The target was the molybdopterin synthase sulfur carrier subunit from Herpetosiphon: MIISIRLFAGLREALNQSSLNLDVAETATVGTALAQLAELHPKLPLTGLAYAINRQYVTLEATLQPNDELALIPPVSGG

The starting binder was an antibody Fv: VH: EVTLKESGPALVKPTQTLTLTCTFSGFPLFTFLVGVGWIRQPPGKALEWLANIYYDDSKMYNPSLKNRLTISKDTSKNQVVLTMTNMDPVDTATYYCARRKGARRGVWGQGTMVTVSS VL: DIQMTQSPSSLSASVGDRVTITCLASEDISSGLAWYQQKPGKAPKLLIYAASSLESGVPSRFSGSGSGTDYTLTISSLQPEDFATYYCQQYRRIPWTFGGGTKVEIK

In silico complex, binder last:
């Protein structure tokens, strides 16, 4: 299934883009999506993030649906 | 130094279940964003991706094989285990485990040859 | 599934030659592509990831380029240790798929 990833702050700067599409397994969680994103961009700083699906805060265990928007929100303190 | 080693039977009969183990040394298996995958290569043929398991226990399977594959990890033994049911002669291949962590280069085991024959 | 068409299937080259291998994806993979080197009886070795990023410890004579569906591995000056089979792999879409390989042989 396809989801969209929204990138903010250092993530946006690291990839020079504000969003990207990711093909994940049909029963993928936020944690699964992060692991797959790390395969595509192994230098991307994916530690200490907050997550939102369709503008609602979630945890790593939250399941994704086709065409969901997953926001990756870096911490203000940087870590 | 980080190393991986595949272990399991060299010979399996058709319809039997294959169990392969990937044993790690030189690193903690389950640090953030670490993933371990299984890949096979039939003799003289291209590589085929089978399954991955990640630090958070999330799993991915090749859809063509999903009903035959199970991947799991055993943190106490620093191992990843792949089970493949209903083996057939076309499944004869060298089976590799491989892992990746951050920007470090990918690390592959040496592979283990599995022959499926009566 | 995304098919990866690799060409040529084999080539003969001399030490010092510039070698170019191509990989064509059946749909856009947005640089989600790796290149591997495999010698007989050995596991594959990662050379290039994200289409153009060089893996740590890989010689700079290896380079990757391309975007969309068309990707290229280049060896700028072939060395004796570079005679091997090379595979591309897309990891943009599940299932992750490999090309059929390019065998680089001594001329």
């Amino acid at each position: 299934m396809i989801i969209s990833i929204r990138l903010f702050a250092g993530l946006r700067e690291a990839l020079n883009q504000s969003s990207l599409n990711l093909d994940v397994a049909e029963t993928a969680t936020v944690g699964t999506a992060l692991a797959q994103l790390a395969e595509l961009h192994p230098k991307l700083p994916l530690t200490g993030l907050a997550y939102a699906i369709n503008r609602q805060y979630v945890t790593l265990e939250a399941t994704l649906q086709p065409n969901d928007e997953l926001a990756l929100i870096p911490p203000v303190s940087g870590g | 130094e980080v190393t991986l080693k595949e272990s399991g039977p060299a010979l399996v009969k058709p319809t039997q279940t294959l169990t392969l183990t990937c044993t790690f040394s030189g690193f903690p298996l389950f640090t953030f964003l670490v993933g371990v995958g299984w890949i096979r290569q039939p003799p003289g043929k291209a590589l085929e991706w089978l399954a991955n398991i990640y630090y958070d226990d999330s799993k991915m399977y090749n859809p063509s094989l999903k009903n035959r594959l199970t991947i799991s990890k055993d943190t106490s033994k620093n191992q990843v285990v792949l089970t493949m049911t209903n083996m057939d002669p076309v499944d004869t291949a060298t089976y590799y485990c491989a892992r990746r962590k951050g920007a470090r280069r990918g690390v592959w085991g040496q592979g283990t040859m599995v022959t499926v024959s009566s | 599934d995304i098919q990866m068409t690799q060409s040529p299937s084999s080539l003969s080259a001399s030490v010092g030659d510039r070698v170019t291998i191509t990989c064509l994806a059946s749909e856009d993979i947005s640089s989600g592509l790796a290149w591997y080197q495999q010698k007989p009886g050995k596991a594959p070795k990662l050379l290039i990831y994200a289409a153009s990023s060089l893996e740590s410890g890989v010689p700079s004579r290896f380079s990757g380029s391309g975007s969309g569906t068309d990707y290229t591995l280049t060896i700028s000056s072939l060395q004796p240790e570079d005679f091997a089979t090379y595979y591309c792999q897309q990891y943009r879409r599940i299932p992750w798929t490999f090309g059929g390989g390019t065998k680089v042989e001594i001329k």

Binder residues carry the prefix H: or L: for the heavy or light chain and are numbered sequentially along each chain; unprefixed residues belong to the target. The site centred on a helix running from Gly31 to Leu40, beside a strand bearing Asn21, Asp23 and Val24. At the start, CDR-H2 lay along the helix, CDR-H1 reached Leu34, Leu46 and Thr47, and CDR-L3 spanned the strand and the end of the helix. All structures and outcomes came from a model that predicted and scored the interface, and none was confirmed by experiment.

The first step changed L:arginine 92 to glutamine and L:arginine 93 to tyrosine in CDR-L3, and the pair was predicted to be beneficial. L:Gln92 still lay against Leu40 but lacked the arginine's hydrogen bond to the Asn21 backbone. L:Tyr93 gave up a salt bridge with Asp23 while staying against that residue and reaching Ile2. The added nonpolar contact may have outweighed the lost polar ones, though neither substitution was tested alone. This variant became the running best.

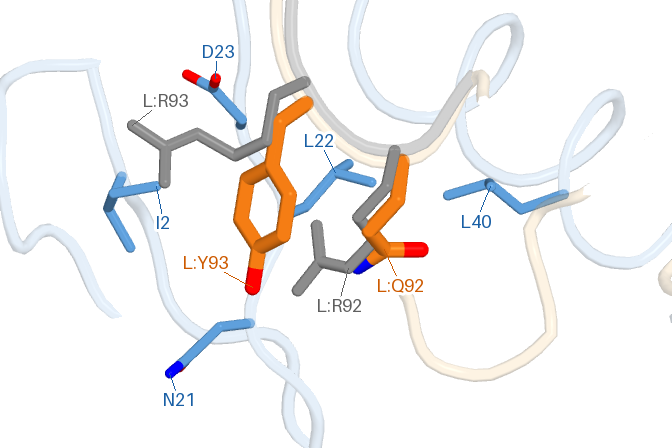
L:Arg92 to glutamine and L:Arg93 to tyrosine, with old side chains gray, new ones orange, and target residues, including Ile2, Asn21, Asp23 and Leu40, blue. Here and below, any dashes link polar atoms that lie close in one sampled model; a bond that most other predictions lack is treated as absent in the text.

In the same loop, L:tyrosine 91 to phenylalanine together with L:tyrosine 93 to asparagine was predicted to be neutral. L:Phe91 covered Glu39 and Leu40 as the tyrosine had, suggesting that the ring sufficed in this pose. L:Asn93 kept Asp23 but lost Ile2, and a hydrogen bond from H:Asp56 to Thr29 also disappeared. The running best was unchanged.

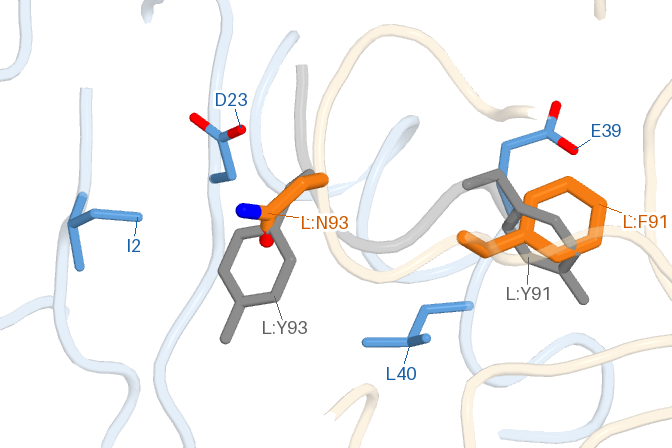
L:Tyr91 to phenylalanine and L:Tyr93 to asparagine, beside Ile2, Asp23, Glu39 and Leu40.

The next step combined H:tyrosine 54 to phenylalanine in CDR-H2 with L:isoleucine 94 to leucine in CDR-L3, and was far inferior by the score. H:Tyr54 had rested on Ala35 and hydrogen-bonded to Glu39, while L:Ile94 had touched Asp23 and Val24 and bonded to Asp23 through its own backbone. The variant could not be placed reliably. Either the missing hydroxyl or the altered branching beside the strand could have been responsible.

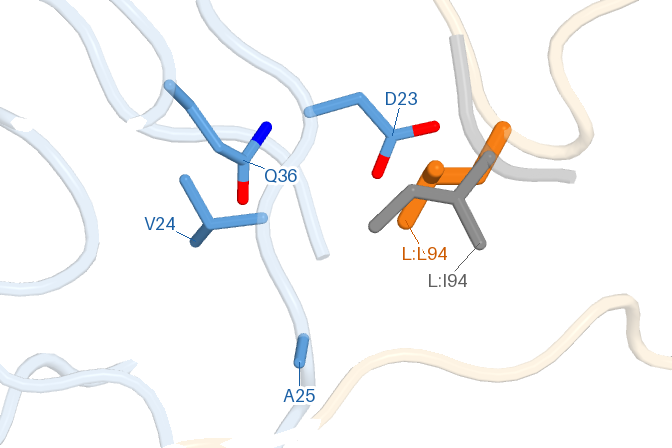
L:Ile94 to leucine, near Asp23, Val24, Ala25 and Gln36.

Changing H:methionine 60 to histidine in CDR-H2 was predicted to impair binding severely. The methionine had leaned on Gln36 of the helix, and the histidine variant gave no trustworthy complex. A rigid, polar ring probably fitted poorly where a flexible, nonpolar chain had been.

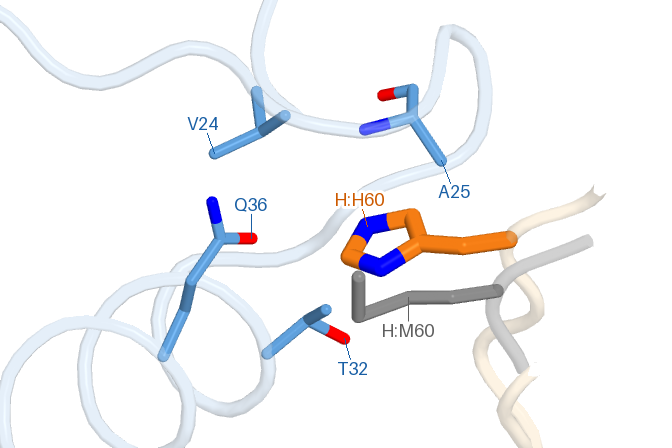
H:Met60 to histidine, with Val24, Ala25, Thr32 and Gln36.

In CDR-H3, H:glycine 102 to alanine was predicted to be harmless. Both residues only grazed Ala38 and Pro42, so the new methyl group apparently found little to bury. The bond between H:Asp56 and Thr29 again vanished without evident cost, and the glycine was retained.

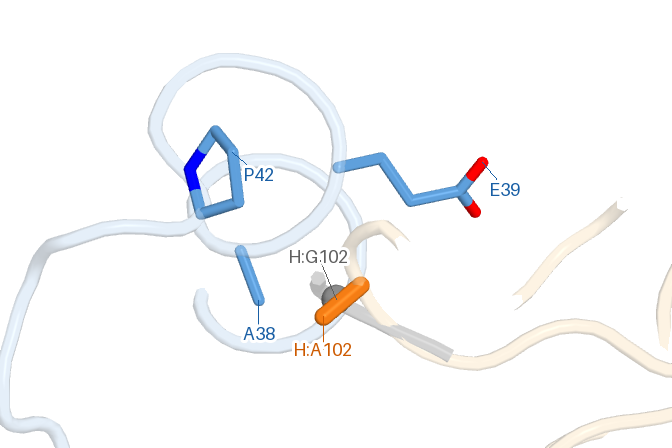
H:Gly102 to alanine, facing Ala38, Glu39 and Pro42.

The substitution of H:leucine 33 to glycine in CDR-H1 was predicted to improve binding greatly. The leucine had pressed against Leu34, Ala35 and Leu46, whereas the glycine merely brushed Ala35, and the binder shifted on the target. H:Phe32 left Thr47 and gained Gly31; H:Tyr54 gave up Ala35 and its bond to Glu39 for Ala25 and Thr32. Removing the side chain, or freeing the backbone, plausibly let the heavy chain settle into a better position. A residue can thus look well packed and still hold a design back. This variant became the running best.

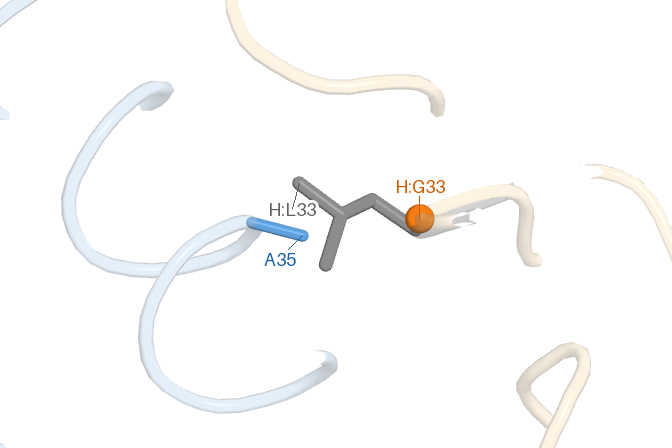
H:Leu33 to glycine near Ala35, with the earlier binder laid onto the variant's pose.

On that background, H:tyrosine 55 to threonine in CDR-H2 was predicted to be strongly deleterious. The tyrosine had covered Gly31 and Thr32 and hydrogen-bonded to the Thr32 backbone, but the threonine made no lasting contact. A glycine in a helix leaves a flat patch that suits an aromatic ring, and threonine was presumably too short to reach it.

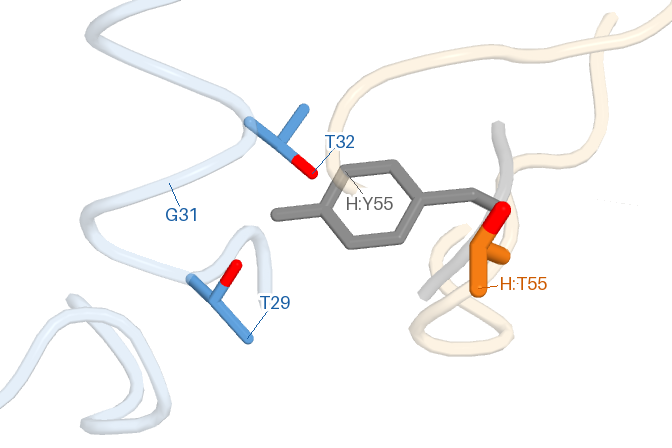
H:Tyr55 to threonine, beside Thr29, Gly31 and Thr32.

Two CDR-H3 substitutions, H:arginine 100 to asparagine and H:glycine 102 to tyrosine, were together inferior by the score. H:Arg100 had formed a salt bridge with Glu39, whereas the asparagine had no persistent partner. H:Tyr102 spread over Thr32, Ala35, Gln36 and Glu39 and hydrogen-bonded to Gln36, and H:Arg104 took up a salt bridge with Glu39. These gains may not have repaid the loss of the original bridge, but the contacts alone did not explain the decline. Neither substitution was kept.

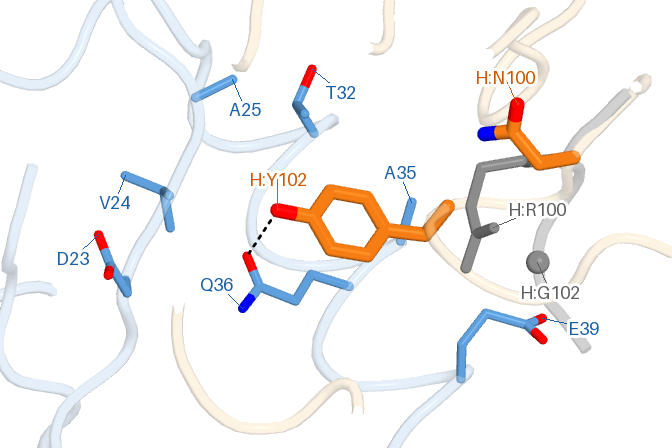
H:Arg100 to asparagine and H:Gly102 to tyrosine near Thr32, Ala35, Gln36 and Glu39, with the earlier binder laid onto the variant's pose.

Back in CDR-H2, H:serine 58 to isoleucine was predicted to be very harmful. The serine had sat against Ala28, in the loop leading into the helix, and the variant had no dependable placement. A bulky, branched side chain may have lacked room so close to that loop.

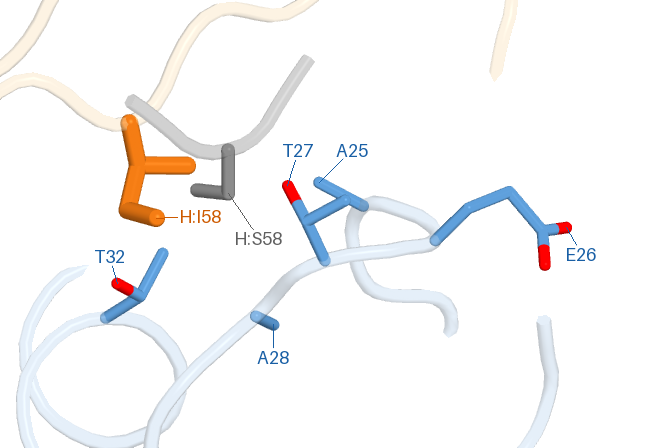
H:Ser58 to isoleucine, alongside Ala25, Glu26, Thr27 and Ala28.

Pairing H:tyrosine 55 to histidine in CDR-H2 with L:glutamine 92 to methionine in CDR-L3 gave a design far inferior by the score. The tyrosine had engaged Gly31 and Thr32, and the glutamine Leu40; the new complex was too uncertain to read. The earlier threonine result made the loss of H:Tyr55 a reasonable suspect, although the methionine could not be excluded.

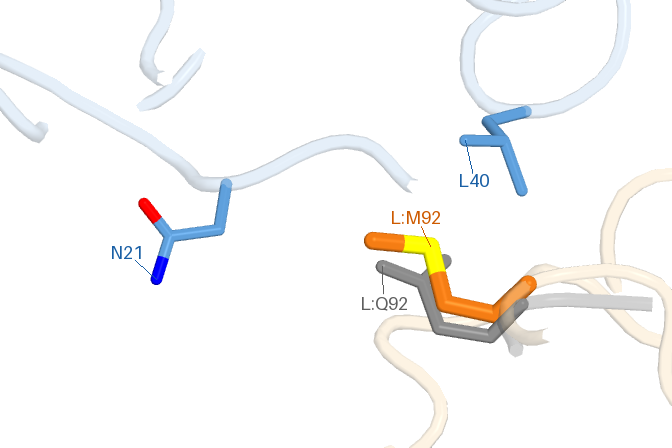
L:Gln92 to methionine, with Asn21 and Leu40.

The step from H:aspartate 56 to tyrosine, in CDR-H2, was predicted to impair binding sharply. The aspartate had hydrogen-bonded to both the backbone and side chain of Thr29, and to Thr32. No convincing pose emerged with tyrosine. A compact carboxylate suits the hydrogen-bond donors clustered at the start of a helix, and a large ring probably could not replace it.

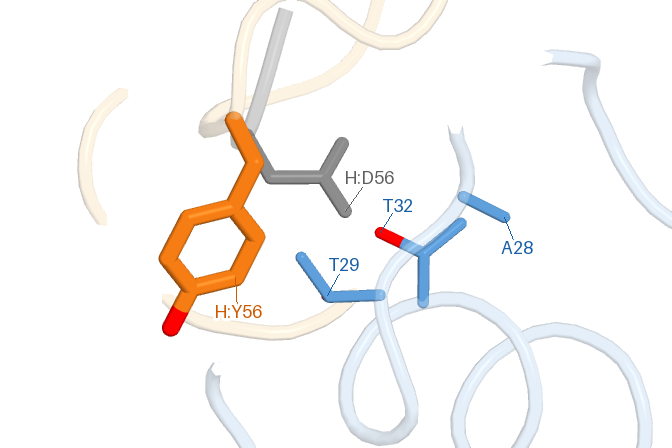
H:Asp56 to tyrosine near Ala28, Thr29 and Thr32, with the variant laid onto the earlier design's pose.

Nearby, H:tyrosine 54 to histidine was predicted to be highly deleterious. In the running best this tyrosine lay against Ala25 and Thr32, while the variant's position was left unresolved. Because the bond to Glu39 had already gone with the shift in pose, poorer packing by the smaller, more polar ring seemed the likelier cause.

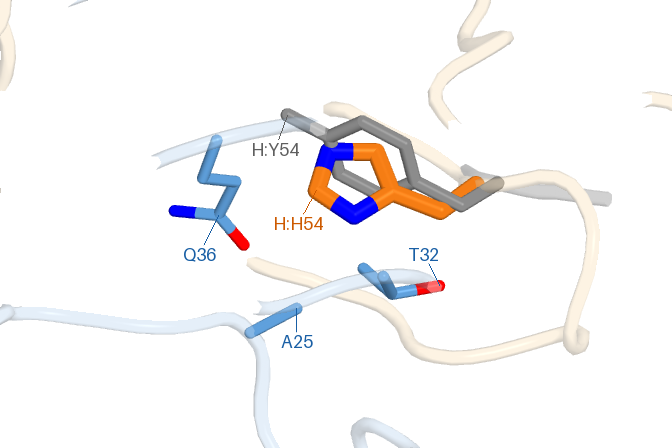
H:Tyr54 to histidine near Ala25, Thr32 and Gln36, with the variant laid onto the earlier design's pose.

In CDR-H1, H:phenylalanine 32 to leucine was neither superior nor inferior by the score. The leucine kept the contact with Leu60 and lost that with Gly31, which suggested that a nonpolar side chain sufficed here without being aromatic. The running best retained phenylalanine.

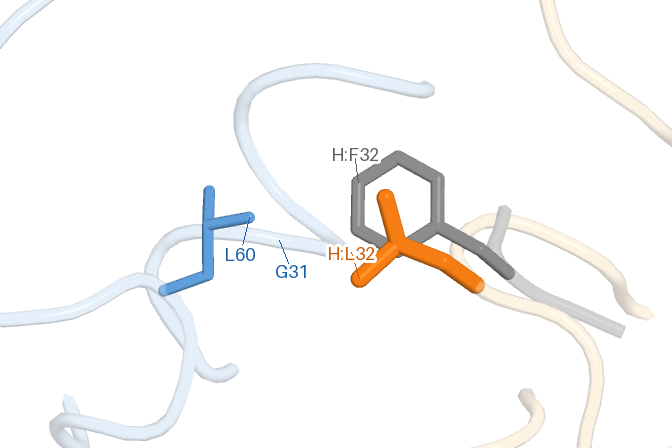
H:Phe32 to leucine, beside Gly31 and Leu60.

Together, H:alanine 103 to glycine in CDR-H3 and L:glycine 32 to alanine in CDR-L1 were predicted to be markedly harmful. H:Ala103 had rested on Pro42, but the glycine only skimmed Ala38 and Pro42. L:Ala32, like the glycine before it, scarcely reached Leu40. Elsewhere, H:Met60 lost Val24 and L:Gln92 lost Leu40. The interface appeared to loosen, whether from a more flexible CDR-H3, a crowded CDR-L1 or both.

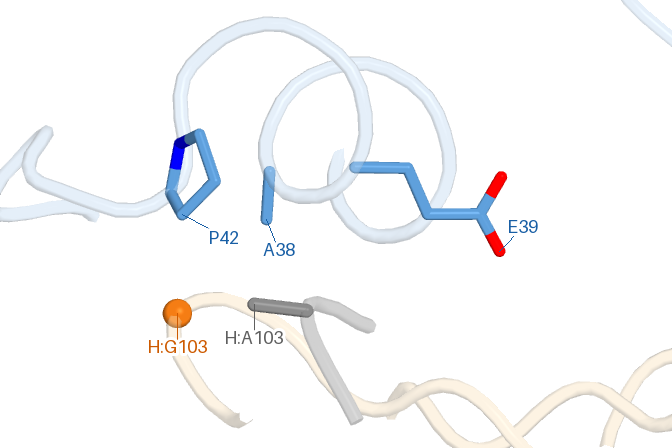
H:Ala103 to glycine, facing Ala38, Glu39 and Pro42.

A variant carrying L:isoleucine 94 to aspartate in CDR-L3 was greatly inferior by the score. The isoleucine had lain against Asp23 and offered it a backbone hydrogen bond, and the variant yielded no credible arrangement. Repulsion between neighbouring carboxylates was a plausible cause, along with the loss of nonpolar packing.

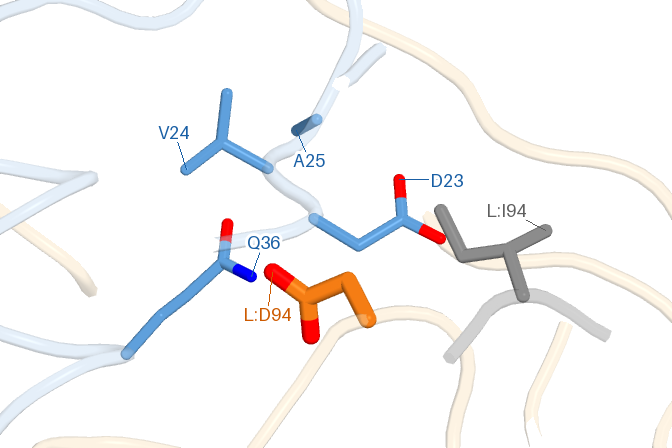
L:Ile94 to aspartate near Asp23, Val24, Ala25 and Gln36, with the variant laid onto the earlier design's pose.

Changing H:glycine 35 to arginine in CDR-H1 was predicted to be helpful. The glycine had made no consistent contact, whereas the arginine reached Glu39 and formed a salt bridge alongside that of H:Arg100. In addition, H:Arg100 now packed against Glu39, and H:Tyr54 against Gln36. The long, positive side chain probably filled unused space while complementing the glutamate's charge. This variant became the running best.

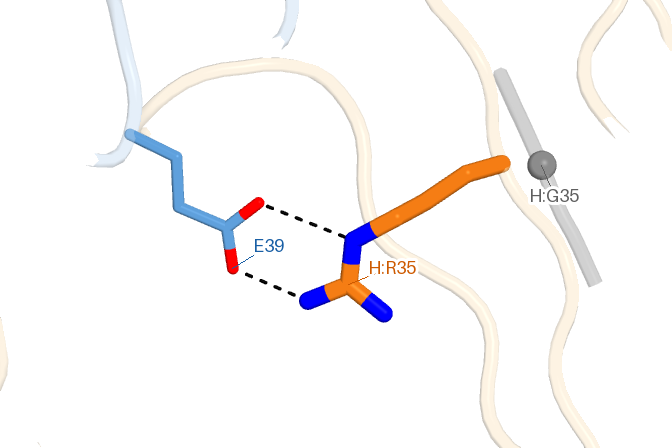
H:Gly35 to arginine, with Glu39.

The overall best design carried L:Gln92, L:Tyr93, H:Gly33 and H:Arg35, had a confidently predicted interface, and was far superior to the start by the score: VH: EVTLKESGPALVKPTQTLTLTCTFSGFPLFTFGVRVGWIRQPPGKALEWLANIYYDDSKMYNPSLKNRLTISKDTSKNQVVLTMTNMDPVDTATYYCARRKGARRGVWGQGTMVTVSS VL: DIQMTQSPSSLSASVGDRVTITCLASEDISSGLAWYQQKPGKAPKLLIYAASSLESGVPSRFSGSGSGTDYTLTISSLQPEDFATYYCQQYQYIPWTFGGGTKVEIK

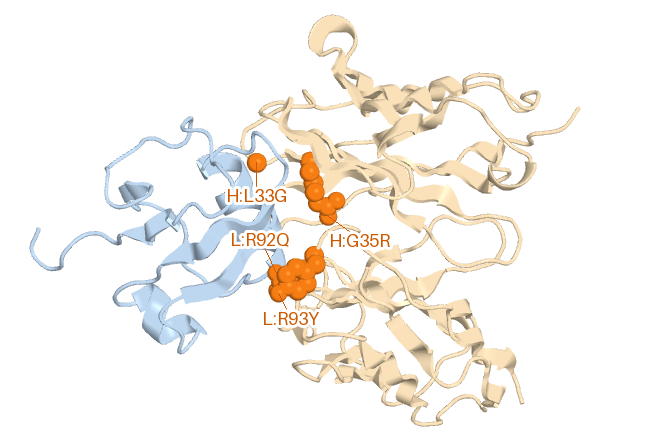
The whole final complex, with the target pale blue, the binder pale orange, and side chains that differ from the start as orange spheres.

Taken together, the predictions favored a binder that held both ends of the target helix and the adjoining strand. At Glu39 they favored positive charge, supplied by H:Arg35 and H:Arg100. From Val24 into the helix they favored the original CDR-H2: tyrosine rings at H:54 and H:55, a hydrogen-bonding aspartate at H:56, a small serine at H:58 and a flexible methionine at H:60. Glycine was strongly preferred to leucine at H:33, apparently because it allowed that loop to settle. On the light-chain side, L:Tyr91 and L:Gln92 covered Leu40, L:Tyr93 reached Ile2, and L:Ile94 met Asp23, with H:Ala103 best left in place near Pro42.

The predictions tolerated leucine at H:32 and, in the earlier pose, alanine at H:102 or the pair L:Phe91 and L:Asn93. They disfavored extra bulk at H:56 or H:58, smaller replacements for the CDR-H2 tyrosines, histidine at H:60, and negative charge at L:94 beside Asp23.